# Substitutions in a minibinder against a HypC-family chaperone

The starting design was a 68-residue, three-helix minibinder. Its target was a HypC/HybG/HupF family hydrogenase formation chaperone from Rhodoblastus sp.

Starting design: LLEELRKVLRLIRARFSPEDQITLMGHLEEAAKELPPDERREFVREVDYYRREAERAAAREAAARAHQ

Target: MCMGTPMTVVESDEMVAQCRRGAEMRRISMALVGAQPPGACVLVHLDTAVRVLEADEARMIDEALEGLAAAMRGEPFEHRFADLQGAIPTLPEPPR

Co-folded model of the target and the binder:
């Protein structure tokens, strides 16, 4: 299944944008969301921007993806889900 | 690895909107391919359960906006 990822718009017209994620640069269809200013964040699925993301939302998604990658490597990850106060969120289920 | 992925699932459920939960759960299912087959099946069932819950929550929010 293809998965949505946040990307940052570098340059955009109404139909196509150059978007960046880390070191990757891709041409992304903007047909669904229209032109976006440089620095805007979009959720990209199948090389199409499907939703405009607020900057904070994009950052949280990126932190969660970094946390998942760290968890898969056996590295510390829970701090990636902390709120602005630095606290780790209370888990909704008891430990097994 | 299973324990770590379960913690990530719980954190996603705690911190994210229903729409963003759906997005992140797709990433969890991809990550689950690294689990042994029995653990993968168990974890994917759990993720699917919460994805459907998030889809229902997102649909309720969309309906509420349309009610305006």
């Amino acid at each position: 299944m293809c998965m949505g990822t946040p990307m940052t718009v570098v340059e955009s017209d109404e139909m196509v944008a150059q978007c960046r994620r880390g070191a990757e640069m891709r041409r992304i269809s903007m047909a669904l969301v229209g032109a976006q200013p440089p620095g805007a964040c979009v959720l990209v699925h199948l090389d199409t921007a499907v939703r405009v993301l607020e900057a904070d939302e994009a950052r949280m998604i990126d932190e969660a993806l970094e946390g998942l990658a760290a968890a898969m490597r056996g590295e510390p990850f829970e701090h990636r889900f902390a709120d602005l106060q630095g606290a780790i969120p209370t888990l909704p289920e008891p430990p097994r | 690895l299973l324990e770590e992925l379960r913690k990530v699932l719980r954190l996603i459920r705690a911190r994210f909107s229903p729409e963003d939960q759906i997005t992140l759960m797709g990433h969890l299912e991809e990550a689950a391919k690294e689990l042994p087959p029995d653990e993968r099946r168990e974890f994917v069932r759990e993720v699917d359960y919460y994805r459907r819950e998030a889809e229902r929550a997102a649909a309720r929010e969309a309906a509420a906006r349309a009610h305006q």

All structures and effects were determined by computation, not by experiment.

The binder's first helix lay against target Phe77 and Phe81, and the following loop set binder Phe16 into a hydrophobic patch. The second helix ran from the target's charged Arg51 and Glu57 to its nonpolar Leu68 and Met72. Each mutant was built on and compared with the baseline, the best design so far, and its substitutions were kept only if it improved on that design.

## Phe16Leu + His27Arg + Ala31Leu

Binder Phe16 touched target Met60, Ile61, Ala64 and Phe81. In helix 2, His27 hydrogen-bonded to the target's Gly4 backbone, and Ala31 met target Leu68 and Met72. With these substitutions, predicted binding went down sharply. No reliable binding arrangement emerged, so the lost ring and hydrogen bond are only possible causes.

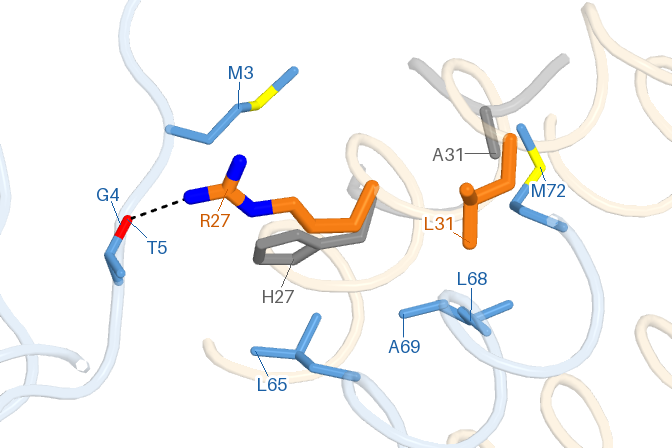
His27Arg and Ala31Leu near target Gly4, Leu68 and Met72, with old side chains gray, new ones orange and target residues blue. Here and below, any dashes link polar atoms that lie close in one sampled model; the text counts only contacts that most of the models share.

## Glu4Leu + Leu11Val + Thr23Asp + Glu42Gln

Binder Glu4 rested on target Phe77, Leu11 on target Phe81 and Leu91, and Thr23 on target Gly4, while Glu42 had no regular partner. The combination was predicted to disfavor binding. The binder shifted, Val11 exchanged target Leu91 for Leu84, and Asp23 hydrogen-bonded to the target's Gly4 backbone. Placing that carboxylate against target Leu43 may have cost more than the bond returned.

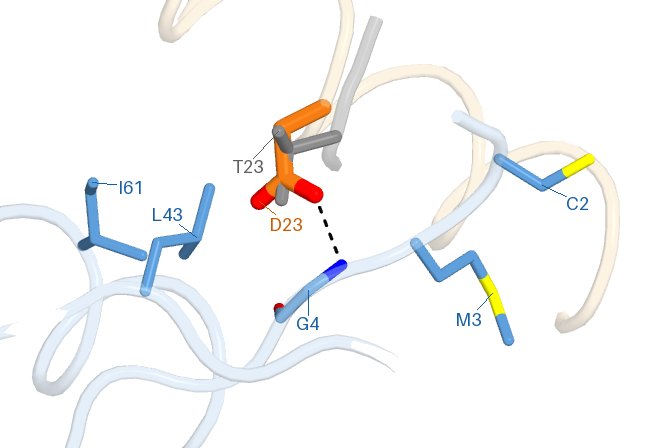
Thr23Asp near target Gly4 and Leu43.

## Asp20Asn + Ala31Met + Tyr50Trp

Binder Asp20 formed a salt bridge with target Arg51 but also lay near the target's negative Glu57. Ala31 touched target Leu68 and Met72, and Tyr50, in helix 3, made no lasting contact. This mutant was expected to bind more strongly than the baseline, and replaced it. Asn20 hydrogen-bonded to both charged target residues, probably relieving repulsion, while Met31 offered a longer nonpolar chain to the same partners. Their contributions could not be separated.

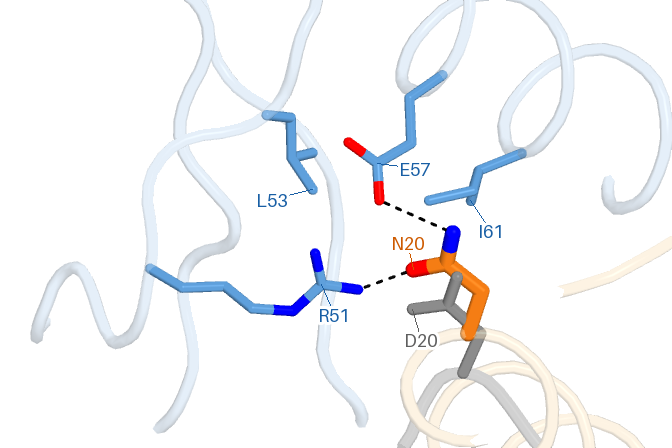
Asp20Asn near target Arg51, Glu57 and Ile61.

## Ile12Val + Arg15His

In helix 1, Ile12 grazed target Phe81 and Arg15 hydrogen-bonded to that residue's backbone. Relative to the baseline, the pair weakened the modelled association. His15 lay against target Phe81 and Gln85 without the hydrogen bond, suggesting that arginine's reach mattered.

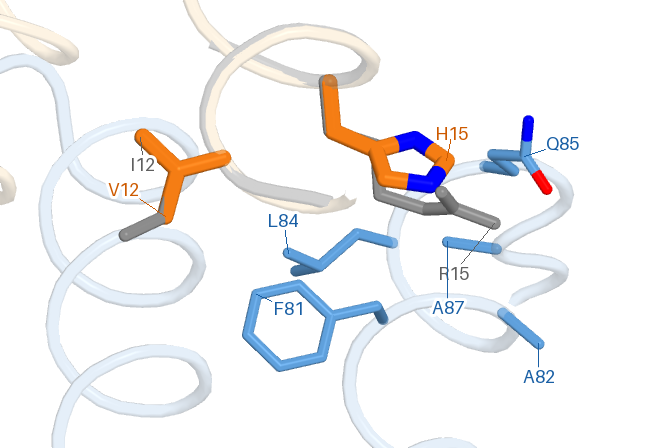
Arg15His and Ile12Val near target Phe81 and Gln85.

## Phe16Tyr + Glu19Asn + Gly26Lys + Glu30Gln

Binder Phe16 sat on target Met60, Ile61 and Ala64, and Glu19 paired with target Arg51. Glu30 and, faintly, Gly26 touched target Met3. Once substituted, the binder was predicted to grip more loosely. Tyr16 hydrogen-bonded to the target's Met60 backbone but left Ile61, Asn19 lost the salt bridge, and Lys26 took over from residue 30 against target Met3. The losses apparently outweighed the gains.

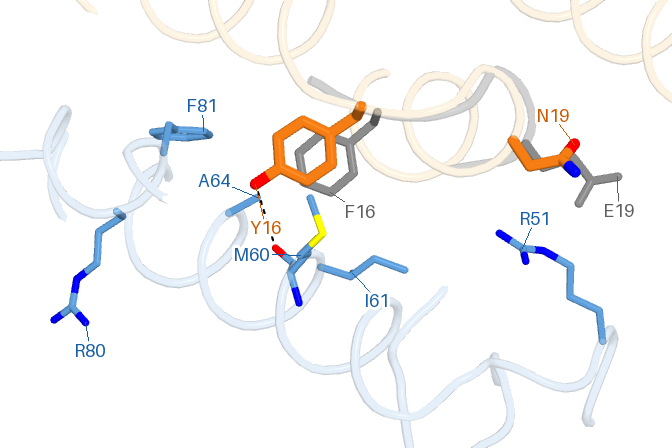
Phe16Tyr and Glu19Asn near target Arg51, Met60 and Ile61.

## Leu5Ile + Thr23Ser

Binder Leu5 contacted target Met72, and Thr23 contacted target Gly4 and Leu43. Following these substitutions, the modelled complex was far less stable. Ile5 scarcely reached the target, and Ser23 bonded to the target's Gly4 backbone but lost Leu43. Moving one branch and removing one methyl group probably loosened the packing at both sites.

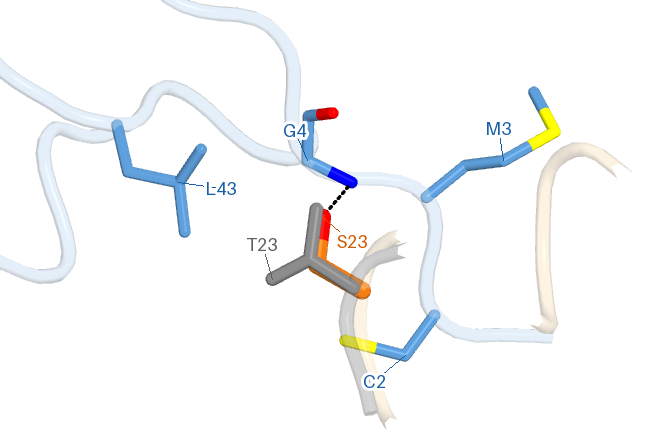
Thr23Ser near target Gly4 and Leu43.

## Arg10Ala + Glu19Phe + Leu24Ile + Glu34Asp

Binder Arg10 had no regular partner, whereas Glu19 paired with target Arg51, Leu24 lay on target Ala64 and Leu65, and Glu34 met target Met72. Computed binding fell steeply. Phe19 could not form the salt bridge, and Ile24 traded target Leu65 for Ile61. Either change may have contributed, since isoleucine branches nearer the backbone and fills space differently from leucine.

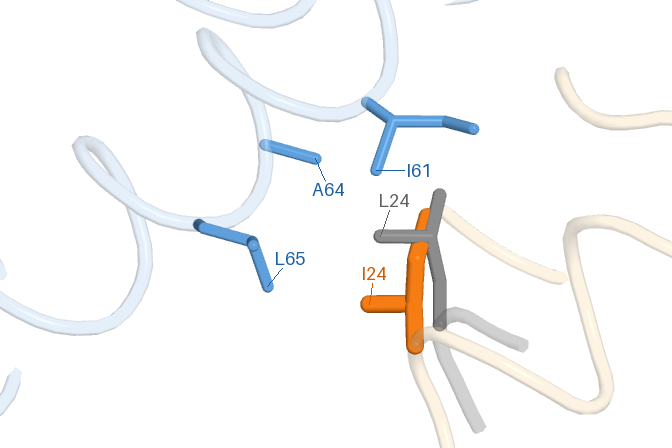
Leu24Ile near target Ile61, Ala64 and Leu65.

## Leu11Glu + Ile12Tyr + Phe16Val + Glu30His

Binder Leu11 touched target Phe77, Glu78 and Phe81, the last also grazed by binder Ile12. Phe16 occupied its hydrophobic patch, and Glu30 met target Met3. The set strongly disfavored predicted binding. The binder could not be placed with confidence, plausibly because a charge had entered a largely nonpolar contact just as an aromatic ring was removed.

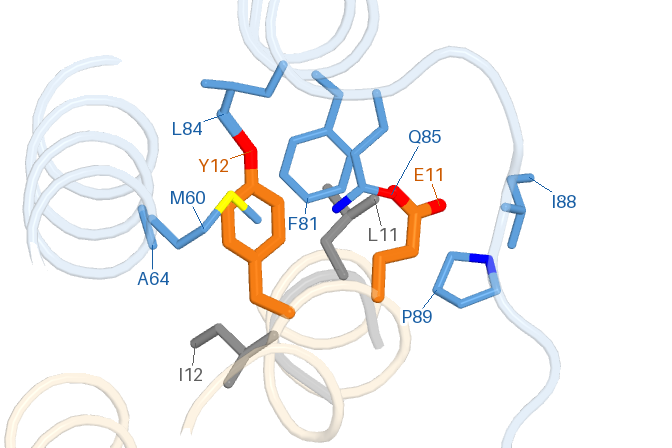
Leu11Glu and Ile12Tyr near target Phe81 and Leu84.

## Lys7Tyr + Leu24His

Binder Lys7 lay on target Phe77 and formed a salt bridge with target Glu78, while Leu24 covered target Ala64 and Leu65. Binding was expected to be much weaker than the baseline's. No dependable complex was obtained. Tyrosine could not preserve the charge pair, and polar histidine probably suited the hydrophobic surface poorly.

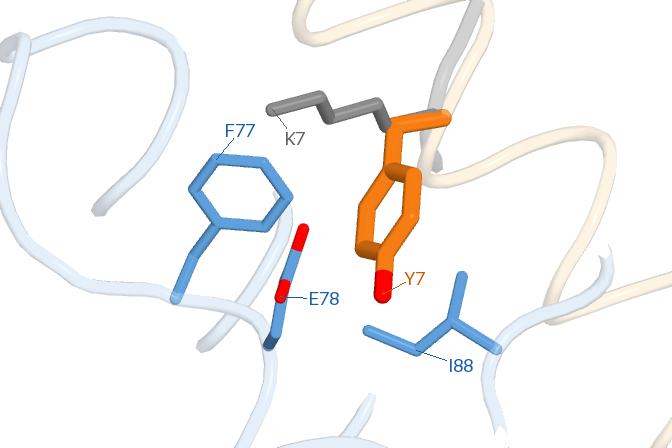
Lys7Tyr, overlaid on the earlier design's pose, near target Phe77 and Glu78.

## Leu1Val + Glu19Arg

The binder's terminal Leu1 touched target Met72, and Glu19 formed its salt bridge with target Arg51. The pair strengthened the predicted association and was carried forward. Both new side chains kept the same partners, although Arg19 now put two positive charges close together. The contacts did not explain the gain.

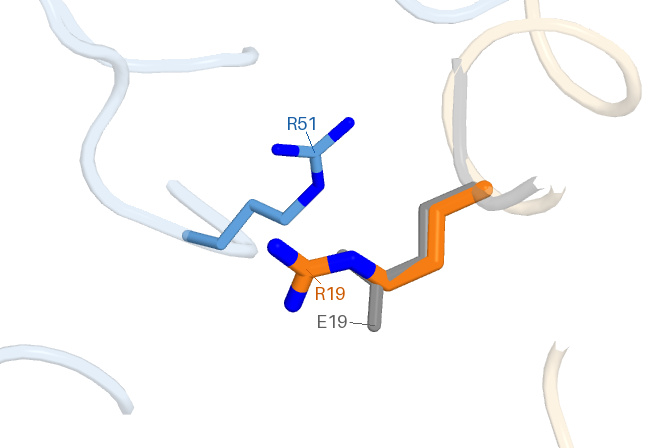
Glu19Arg beside target Arg51.

## Phe16Trp + Glu34Phe

Binder Phe16 rested on target Met60, Ile61 and Ala64, and Glu34 on target Met72. The mutant was predicted to grip about as tightly as the baseline, and was not kept. Trp16 held the patch and added hydrogen bonds to the backbone of target Phe81 and Ala82. However, binder Arg15 lost its bond to target Phe81 and Leu24 lost target Leu65, so the changes may have cancelled.

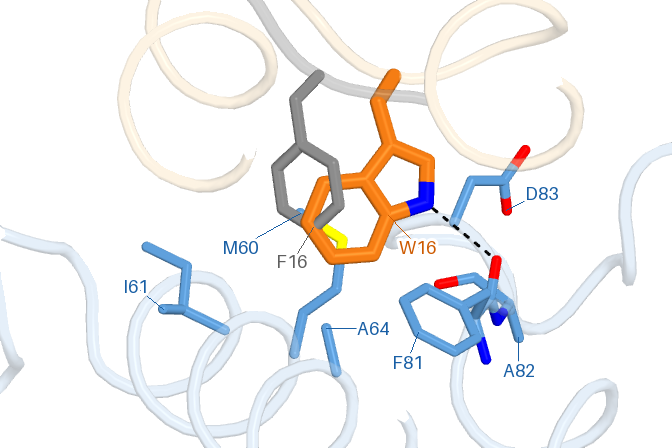
Phe16Trp near target Met60, Phe81 and Ala82.

## Thr23Ile + Glu55Leu

Binder Thr23 touched target Gly4 and Leu43, while Glu55, in helix 3, stood outside the interface. After substitution, the computed complex was less stable. Ile23 retained only target Leu43, suggesting that the smaller threonine fitted better against the target's Gly4 loop.

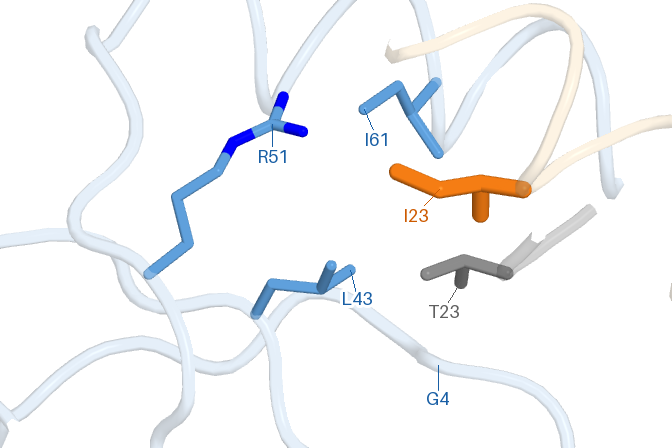
Thr23Ile near target Gly4 and Leu43.

## Glu4Gln + Val8Ala + Thr23Phe

Binder Glu4 met target Phe77, Val8 met target Phe77 and Phe81, and Thr23 met target Gly4 and Leu43. Predicted binding went down. Gln4 added target Ala71 and Phe23 added target Ile61, but Ala8 hardly reached the two target rings. Lost packing there may have outweighed the additions.

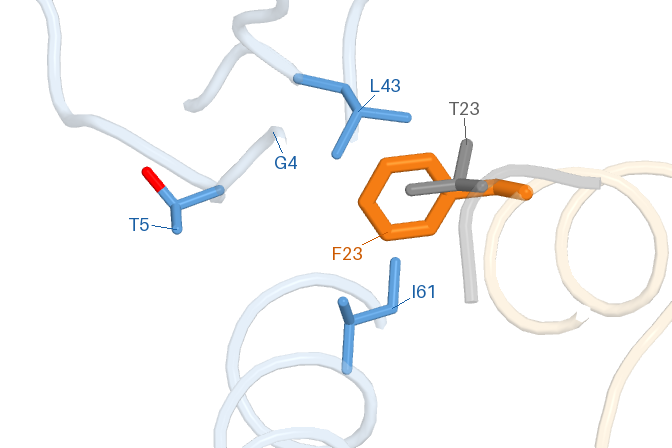
Thr23Phe near target Gly4, Leu43 and Ile61.

## Ile22Val + Met25His + Glu29Leu + Asp48Ser

None of these binder residues, three in helix 2 and one in helix 3, consistently touched the target. Together the substitutions favored predicted binding and entered the baseline. The new side chains also stayed outside the interface, but binder Arg10 and Ala14 gained target Pro92, while Thr23 lost target Leu43. A subtle adjustment of the helical bundle is possible, though no direct contact explained the result.

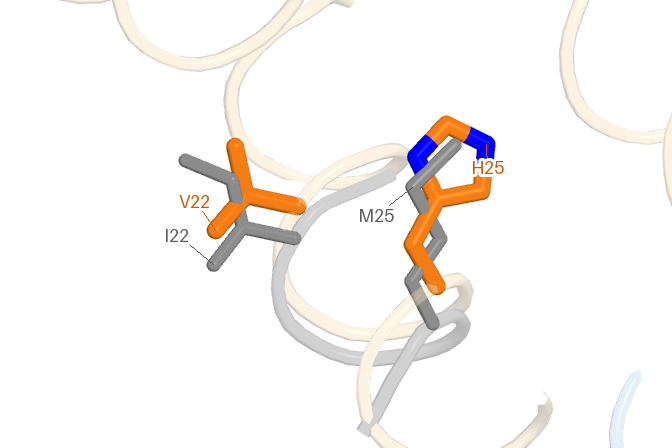
Ile22Val and Met25His, with no target residue near enough to draw.

## Arg10Asn + Arg19Tyr + Glu46Asp + Trp50Tyr

Binder Arg10 lay on target Leu91 and Pro92, and Arg19 on target Arg51. Glu46 brushed target Pro95, and Trp50 had no regular partner. The set greatly weakened the modelled association. Asn10 disengaged, Tyr19 nearly did, and binder Lys7 lost its salt bridge. New contacts from binder Asp46 and Tyr50 to the target's proline-rich tail apparently did not compensate.

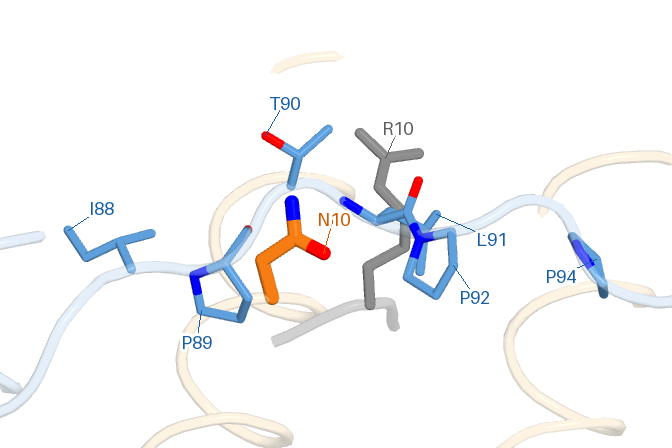
Arg10Asn near target Leu91 and Pro92.

## Val1Leu + Met31Ala + Phe43Leu + Trp50Tyr

Binder Val1 touched target Met72, and Met31 touched target Leu68 and Met72. Phe43 and Trp50, in helix 3, made no lasting target contact. The mutant was predicted to grip far more loosely. Leu1 and Ala31, both starting residues, kept the same partners, but binder Arg10, Leu11 and Arg15 each lost packing. Shrinking residue 31 may have thinned the interface, or the smaller helix 3 residues may have supported the fold less well.

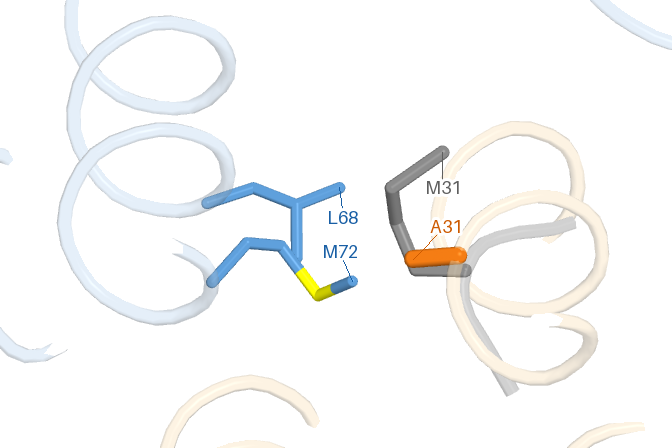
Met31Ala near target Leu68 and Met72.

## Arg10His + Ile12Leu + Asn20Lys + Glu46Phe

Binder Arg10 contacted target Leu91 and Pro92, and Asn20 bridged target Arg51 and Glu57. Ile12 and Glu46 made only glancing contact with the target. Following substitution, the predicted complex was far less stable. It had no well-defined arrangement, perhaps partly because lysine cannot both donate and accept hydrogen bonds as asparagine does.

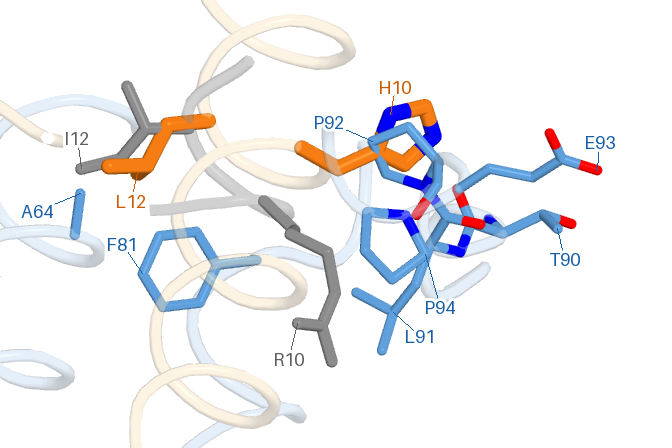
Arg10His and Ile12Leu, overlaid on the earlier design's pose, near target Phe81, Leu91 and Pro92.

## The resulting design and the target's preferences

The best design carried Leu1Val + Glu19Arg + Asp20Asn + Ile22Val + Met25His + Glu29Leu + Ala31Met + Asp48Ser + Tyr50Trp. It was predicted to bind far better than the start, through a confidently modelled interface.

Final design: VLEELRKVLRLIRARFSPRNQVTLHGHLLEMAKELPPDERREFVREVSYWRREAERAAAREAAARAHQ

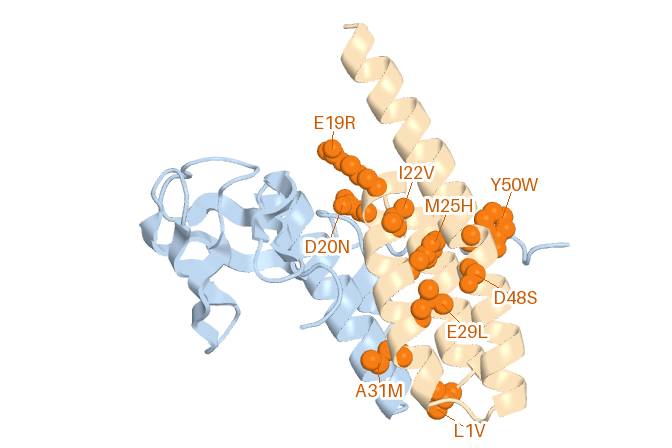
The final complex, with the target pale blue, the binder pale orange and side chains that differ from the start as orange spheres.

Because every mutant combined substitutions, preferences at single positions remain inferences. The predictions favored a hydrophobic binder face, with Val8 and Leu11 against target Phe81, Leu24 against target Ala64 and Leu65, and Leu5 and Met31 against target Met72. Binder position 16 suited a large, mostly nonpolar ring: phenylalanine was retained and tryptophan tolerated.

Around that face, they favored binder Lys7 paired with target Glu78, Arg15 and His27 bonded to the target backbone, Arg10 along the target's tail, and neutral Asn20 between target Arg51 and Glu57. Binder position 19 fared best with a side chain that reached target Arg51, even one of like charge.

The predictions argued against shrinking or rebranching the central hydrophobic residues, putting polar groups at binder positions 11 and 24, and replacing Thr23. Extra contacts alone did not ensure improvement, and residues outside the interface could still change predicted binding.